# Fitting a nanobody to the mixed surface of LolA

A site that mixes oily side chains with charged ones poses a chemical problem: a binder must cover the first without burying the second unpaired. Such a site was modelled on LolA, the outer membrane lipoprotein carrier protein from Crocinitomicaceae. Every structure and verdict on binding here was predicted, and none was measured.

Target sequence: MKPVLLLFIFISLNIYAQEVPLTETELKAFTTRIETETKKLTSLTTDFEQQKHLAFLSNDIQSYGKMFLRADGALKWSYTEPNKYSVIFKNNAIYINDNGKKSTVSGDQDMFKKINHLIAGSVSGKLFNDNDFSIRYFKVDNEIKVKLIPDNKTLKKYLTEVHLYFPQNEALVSKVKLIEPSGDYTLILFKNKKLNVKIDPNIFKH

Starting nanobody: EVQLVESGGGLVQAGGSLRLSCVASGISLSGYILAWYRQPPGNERDWVATIYKSRTNYADSVKGRFTVSRDNAKNTLYLQMNSLEPEDTATYYCWDYDLYIWGQGTLVTVSS

The predicted pose of the binder on its target:
Amino acid sequence: MKPVLLLFIFISLNIYAQEVPLTETELKAFTTRIETETKKLTSLTTDFEQQKHLAFLSNDIQSYGKMFLRADGALKWSYTEPNKYSVIFKNNAIYINDNGKKSTVSGDQDMFKKINHLIAGSVSGKLFNDNDFSIRYFKVDNEIKVKLIPDNKTLKKYLTEVHLYFPQNEALVSKVKLIEPSGDYTLILFKNKKLNVKIDPNIFKH
Amino acid sequence: EVQLVESGGGLVQAGGSLRLSCVASGISLSGYILAWYRQPPGNERDWVATIYKSRTNYADSVKGRFTVSRDNAKNTLYLQMNSLEPEDTATYYCWDYDLYIWGQGTLVTVSS
Repeated sequence: MKPVLLLFIFISLNIYAQEVPLTETELKAFTTRIETETKKLTSLTTDFEQQKHLAFLSNDIQSYGKMFLRADGALKWSYTEPNKYSVIFKNNAIYINDNGKKSTVSGDQDMFKKINHLIAGSVSGKLFNDNDFSIRYFKVDNEIKVKLIPDNKTLKKYLTEVHLYFPQNEALVSKVKLIEPSGDYTLILFKNKKLNVKIDPNIFKH
Repeated sequence: EVQLVESGGGLVQAGGSLRLSCVASGISLSGYILAWYRQPPGNERDWVATIYKSRTNYADSVKGRFTVSRDNAKNTLYLQMNSLEPEDTATYYCWDYDLYIWGQGTLVTVSS
């Protein structure tokens, strides 16, 4: 009688955050929440942390600042560390103040304008009607993850995907990830959001 | 207006050297993440070198031959290219990673 060796196969459960597509009902609840809450929004101020991951550098690059958003879509990024500069997106134009040196960005800066439009739209509830992107909606852990995939040939050269992260049951984006074809990415985390605080009009003046 | 303008391209024989310049206006280069890319004829843009403050990195194909540097007083990014090979033939672009701005490009042709 030969003993039968029972081999116990240890299945190691690798628990990865699984992306599950939103159902039609969940999507409608999400978009309705965004639209309802953004109707009440007159302004947003927030701190931000930015991490740039460049495949060709060993360490990521960290930046810090404040973001200001007005309900009409005017958006300002005010970088304070490590370098002081600001970028204003207003009336489909881009204005830069580099430590007191004021200039504009002209020409075909489609990627930069599109990114700022997406972020402004994510807070204003207008994200969902952008014709330049295919939009997919997922739940993952306690977040809703929105993937925007460019349909535009020019944008595809510079942008593989944009990921927007909304905490579950919230209407405001908490994290943005911009992914480039090289594998480089920019990650932006919003912290200490303040809603409907009066913003000094001079903040958006160039 | 913010502009990045490359210059210094041209025709050079294999083994020769060129220095490319990228002059910035509207911003100070010292605070930004900057790179050189190149686009060989009929191909996609390839990364060449990156500079951020004192940190630099290079593509393996140019390491030891190319040097990226910056002159803050002239607001200019440089690419010193030595021991040029025919495979280095491309249009060279400077790139700003923070603002997503390309220069217009300068053509380098390396003849055998």

Numbering runs sequentially along each chain. LolA offered hydrophobic residues in a loop (L54, F56, L57) and in helices (M111, F112, I115, Y158), with charges on its strands (K52, D98, E180, D184). Each variant was made from the incumbent, the best design so far, and judged against it.

## 1. G31N and Y100I

Swapping G31N in CDR1 and Y100I in CDR3 gave a better predicted binder, which became the incumbent. Glycine had hydrogen-bonded to target N83 through its backbone, whereas asparagine both bonded to it and lay against it. Isoleucine kept target M111 and exchanged I115 for F112 and Y158. Either swap could have supplied the gain.

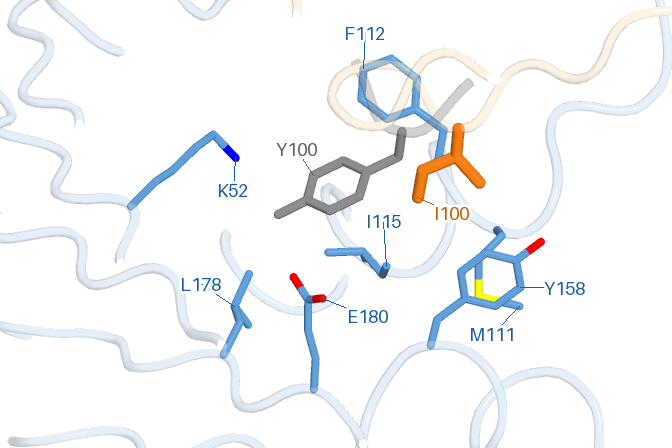
Y100I near target M111, F112, I115 and Y158, with the old side chain gray, the new one orange and target residues blue. Throughout, dashed lines are the polar contacts of just the one model drawn; the description keeps to bonds found in a majority of the models.

## 2. G26D, S28H, Y32I and L99Y

Together, G26D, S28H and Y32I in CDR1 and L99Y in CDR3 were predicted to be very harmful. The old CDR1 residues had hydrogen-bonded to target S103 and D98, while leucine nestled against target I96 and F112. The variant could not be placed reliably, leaving the cause unknown.

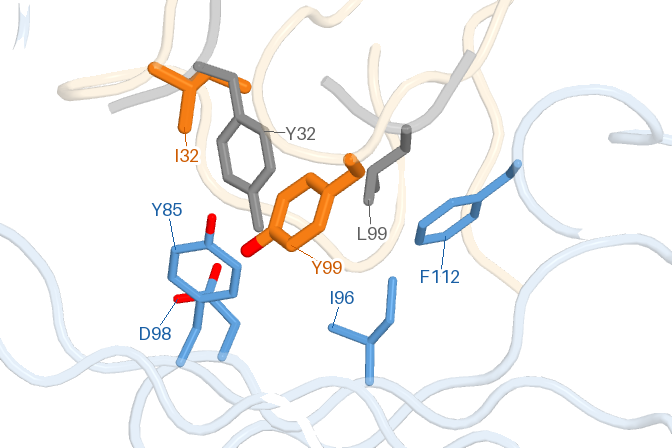
L99Y and Y32I with target Y85, I96, D98 and F112.

## 3. R55D, W95L, Y97Q and I100F

R55D in CDR2, with W95L, Y97Q and I100F in CDR3, was predicted to be harmless but was not retained. Aspartate lost arginine's hydrogen bonds to the target loop, leucine let go of target Y158, and glutamine only grazed target L54 and E180. Phenylalanine met target F112 and I115. New backbone hydrogen bonds from the binder's framework may have offset the losses.

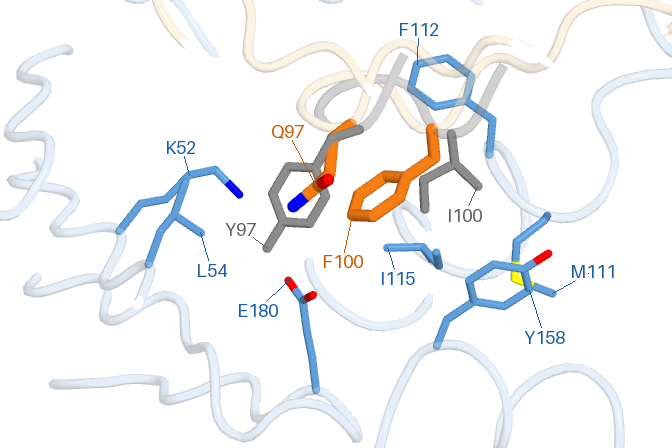
I100F and Y97Q with target L54, F112, I115 and E180.

## 4. Y97K

The lone CDR3 swap Y97K was predicted to be helpful and was carried forward. Tyrosine had rested on target L54 and hydrogen-bonded to target E180. Lysine kept the first contact and turned the second into a salt bridge. Its hydrocarbon stem and positive tip probably suited this boundary between oily and acidic surface.

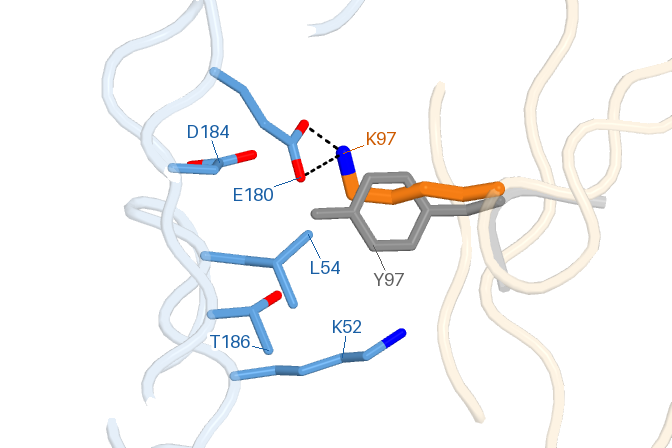
Y97K with target L54, E180 and D184.

## 5. I33W

I33W in CDR1 made a far poorer predicted binder. Isoleucine had fitted against target L54 and I61, and with tryptophan no dependable binding arrangement emerged. The indole ring was plausibly too large for that space.

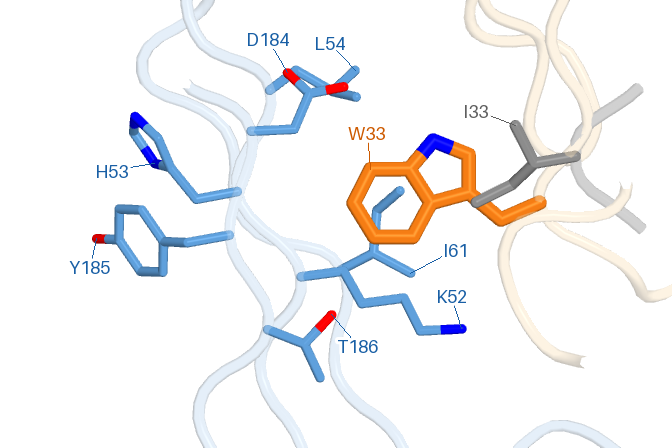
I33W with target K52, L54 and I61.

## 6. G26S, S28A, Y32Q and Y52H

The CDR1 swaps G26S, S28A and Y32Q, plus Y52H in CDR2, were predicted to be harmful. Serine preserved the backbone bond to target S103, but alanine lost the one to target D98, and glutamine gave up tyrosine's faint contacts. Histidine held target I61 but not L57. Either the missing bond or the thinner hydrophobic cover could have mattered.

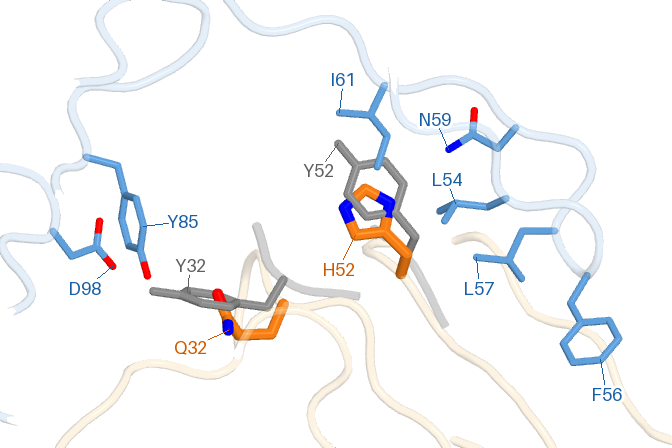
Y52H and Y32Q with target L57, I61, Y85 and D98.

## 7. S28G, Y52I, N57L and W95Y

A much poorer predicted binder came from S28G, Y52I, N57L and W95Y, spread across all three CDRs. Glycine kept the backbone bond to target D98, and isoleucine added target L54. Leucine shifted from target F56 to L57, while tyrosine lost tryptophan's hold on target Y158. Elsewhere, binder D98 lost its salt bridge to target K52 and binder L99 left target F112, suggesting a disturbed CDR3.

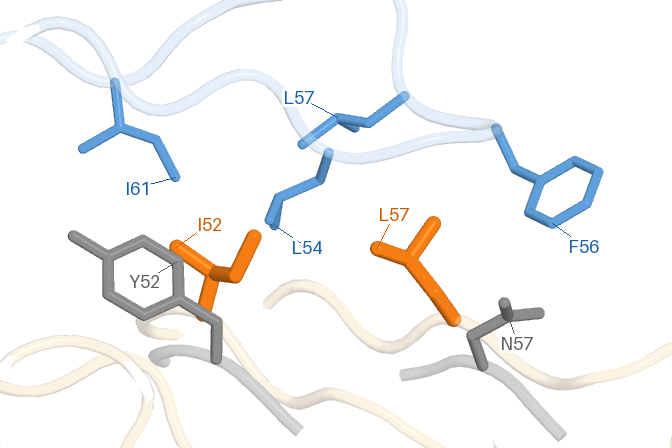
Y52I and N57L with target L54, F56, L57 and I61.

## 8. Y52W and K97F

Pairing Y52W in CDR2 with K97F in CDR3 was predicted to be strongly harmful. Tryptophan covered target L57 and I61 as tyrosine had. Phenylalanine left target L54 and set an uncharged ring against E180. The broken salt bridge was the likelier cause, though neither swap was tested alone.

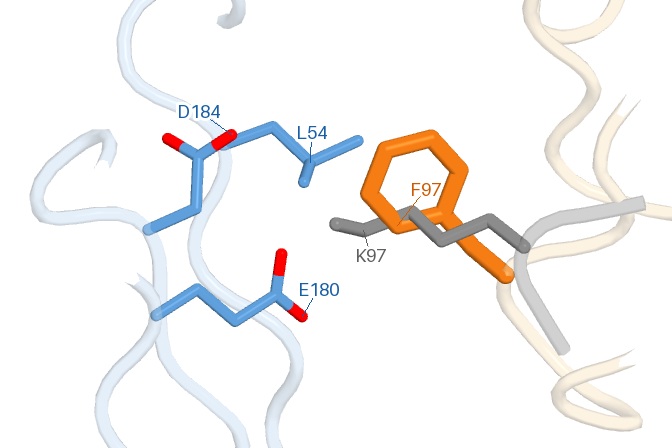
K97F with target L54, E180 and D184.

## 9. N57G

N57G in CDR2 left predicted binding about the same, so the incumbent stayed. Asparagine had leaned on target F56, which glycine scarcely reached. That contact seemed dispensable, or was balanced by gains such as a salt bridge from binder K97 to target D184.

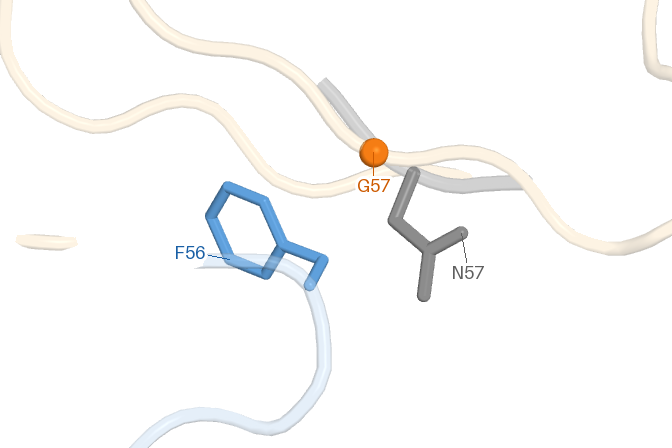
N57G with target F56.

## 10. Y32L, Y52F, R55D and I100R

Combining Y32L, Y52F, R55D and I100R across the CDRs produced a far poorer predicted binder. Leucine found no lasting partner, phenylalanine kept target L57 and I61, and aspartate lost target F56. Arginine abandoned target M111 and F112 and paired with E180. Uncovering the oily helix may have cost more than the new salt bridge repaid.

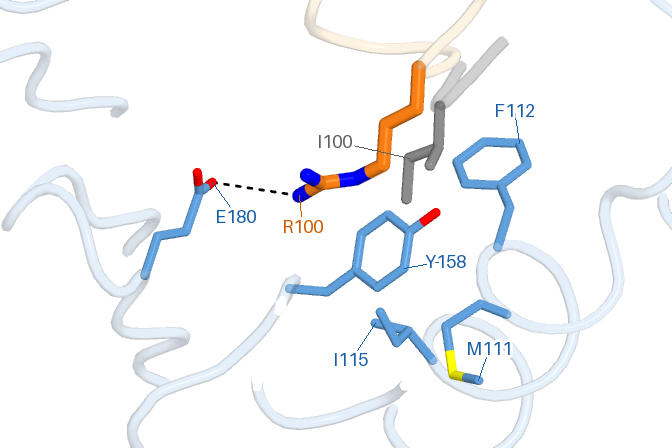
I100R with target M111, F112, Y158 and E180.

## 11. I27Y, T56M, W95Y and D98F

I27Y in CDR1, T56M in CDR2, and W95Y and D98F in CDR3 were predicted to be harmless, and the incumbent stood. The first two positions remained marginal, and binder Y95 kept target Y158. Phenylalanine traded the salt bridge with target K52 for nonpolar contact with target Y79, Y85 and V87, perhaps an even exchange.

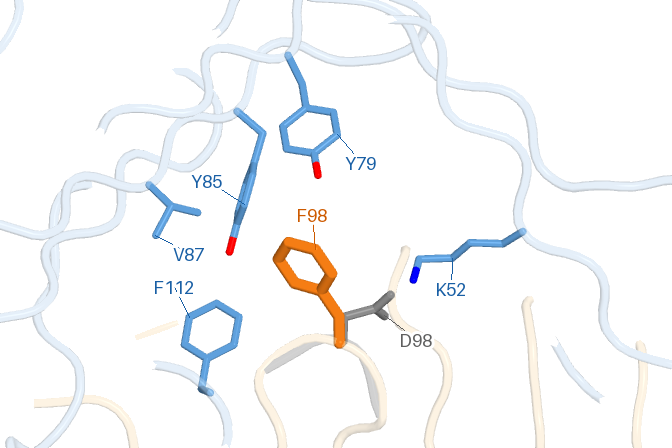
D98F with target K52, Y79, Y85 and V87.

## 12. N31S, N57D, D98N and I101Y

The set of N31S in CDR1, N57D in CDR2, and D98N and I101Y in CDR3 was predicted to be very harmful. Serine still brushed target N83, aspartate stayed on target F56, and tyrosine kept target V105 and Q109. Binder N98 lost the salt bridge to target K52 without the packing that phenylalanine had gained there, a possible but unisolated cause.

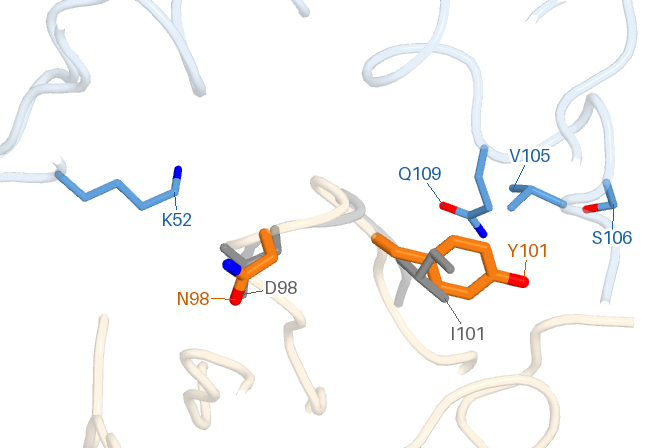
I101Y and D98N with target K52, V105 and Q109.

## 13. G26L, I27V, I33W and K97V

With G26L, I27V and I33W in CDR1 and K97V in CDR3, the nanobody was a far poorer predicted binder. No trustworthy complex was obtained. I33W had done the same alone and may have sufficed, although valine also removed the charge that had paired with target E180.

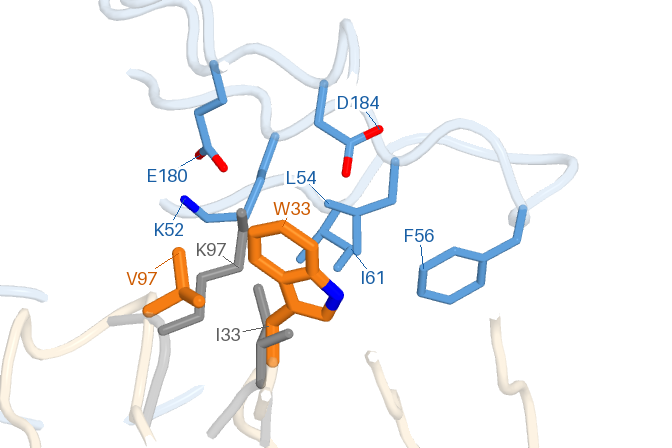
I33W and K97V with target L54, I61, E180 and D184.

## 14. R55K

On its own, R55K in CDR2 was predicted to be harmless and did not displace the incumbent. Lysine lay along target F56 and L57 just as arginine had, so the guanidinium group appeared unnecessary.

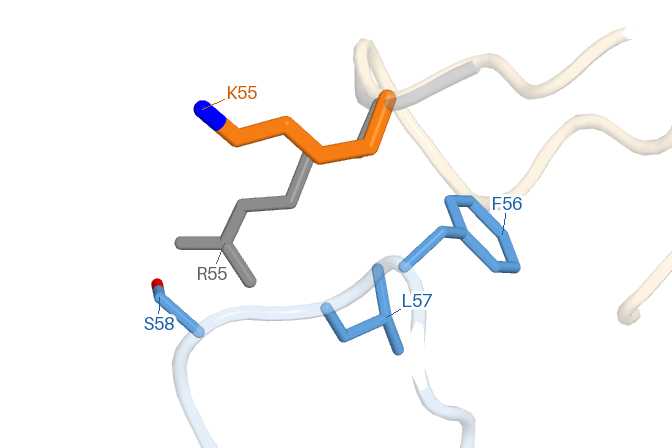
R55K with target F56, L57 and S58.

## 15. G26F and R55V

G26F in CDR1 and R55V in CDR2 yielded a comparable predicted binder and were not kept. The bond to target S103 survived, as suits an interaction made through the backbone. Valine still covered target F56 and L57, suggesting that this contact needed no positive charge.

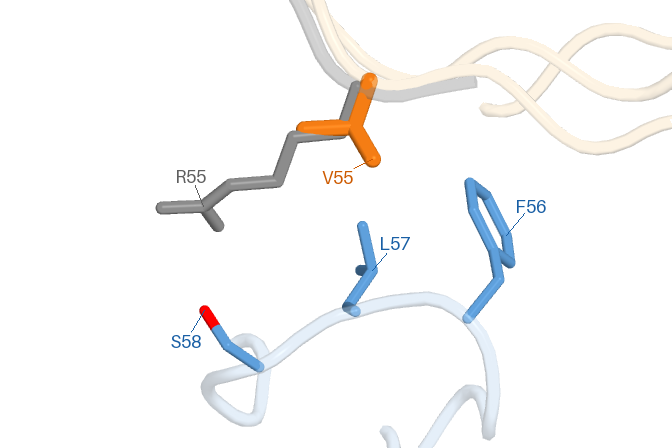
R55V with target F56, L57 and S58.

## 16. G26W, I33L, L99M and I101H

G26W and I33L in CDR1, joined by L99M and I101H in CDR3, were predicted to be severely harmful. Tryptophan touched target S103 but lost the backbone bond, while leucine retained target L54 and I61. Methionine lost target F112, and histidine left target V105 and only skimmed Q109. Several weakened contacts may have added up.

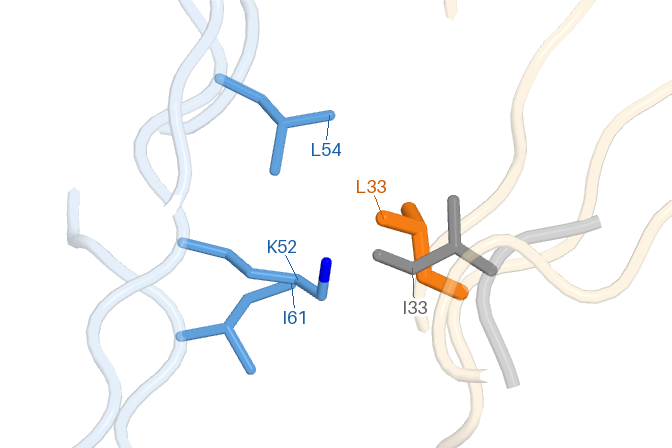
I33L with target K52, L54 and I61.

## 17. S30E, Y32E, R55K and I100Y

S30E and Y32E in CDR1, R55K in CDR2 and I100Y in CDR3 made a better predicted binder and a new incumbent. Neither glutamate held a stable contact, where the old residues had offered little, and lysine kept target F56 and L57. Tyrosine added target I115 to M111, F112 and Y158, while binder K97 gained a salt bridge to target D184. Broader cover of the helices was a plausible explanation, but tyrosine's share was uncertain, since the first variant had improved while removing it.

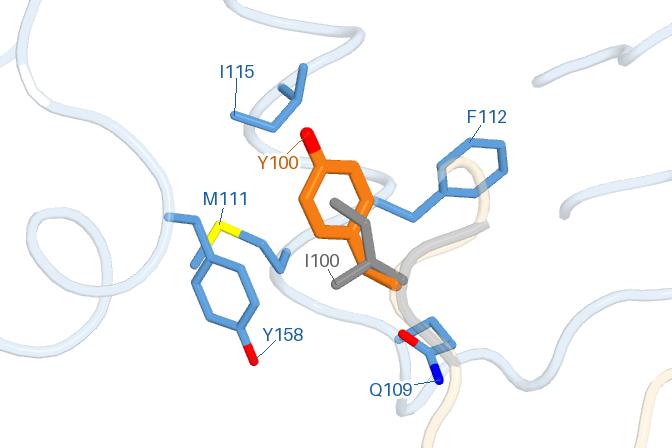
I100Y with target M111, F112, I115 and Y158.

## The resulting design and what LolA favored

Variant 17 was the best overall and a far better predicted binder than the start. It carried S30E, G31N, Y32E, R55K and Y97K, with position 100 back at its original tyrosine.

Final nanobody: EVQLVESGGGLVQAGGSLRLSCVASGISLENEILAWYRQPPGNERDWVATIYKSKTNYADSVKGRFTVSRDNAKNTLYLQMNSLEPEDTATYYCWDKDLYIWGQGTLVTVSS

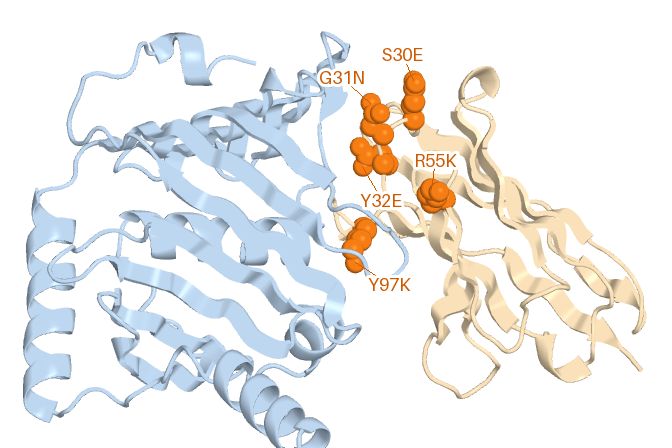
The whole final complex, with LolA pale blue, the nanobody pale orange and side chains that differ from the start as orange spheres.

The predictions favored a CDR3 that matched both sides of the site's chemistry. The clearest evidence supported lysine at binder position 97, lying across target L54 to reach E180 and D184. Binder position 100 suited a hydrophobic or aromatic side chain against the helices, alongside binder L99 on target I96 and F112. Binder position 98 accepted either aspartate paired with target K52 or, in one combination, phenylalanine with packing of its own.

Outside CDR3, the favored designs kept a compact isoleucine at binder position 33 and tyrosine at 52 against target L54, L57 and I61, along with backbone hydrogen bonds to target D98 and T104. Binder position 55 tolerated varied side chains, and 57 tolerated glycine.

The models argued most directly against tryptophan at binder position 33. With less certainty, because those swaps came in groups, they also disfavored replacing lysine 97 with a nonpolar residue, putting arginine at 100, changing leucine 99, or removing the charge at 98 without adding packing in its place.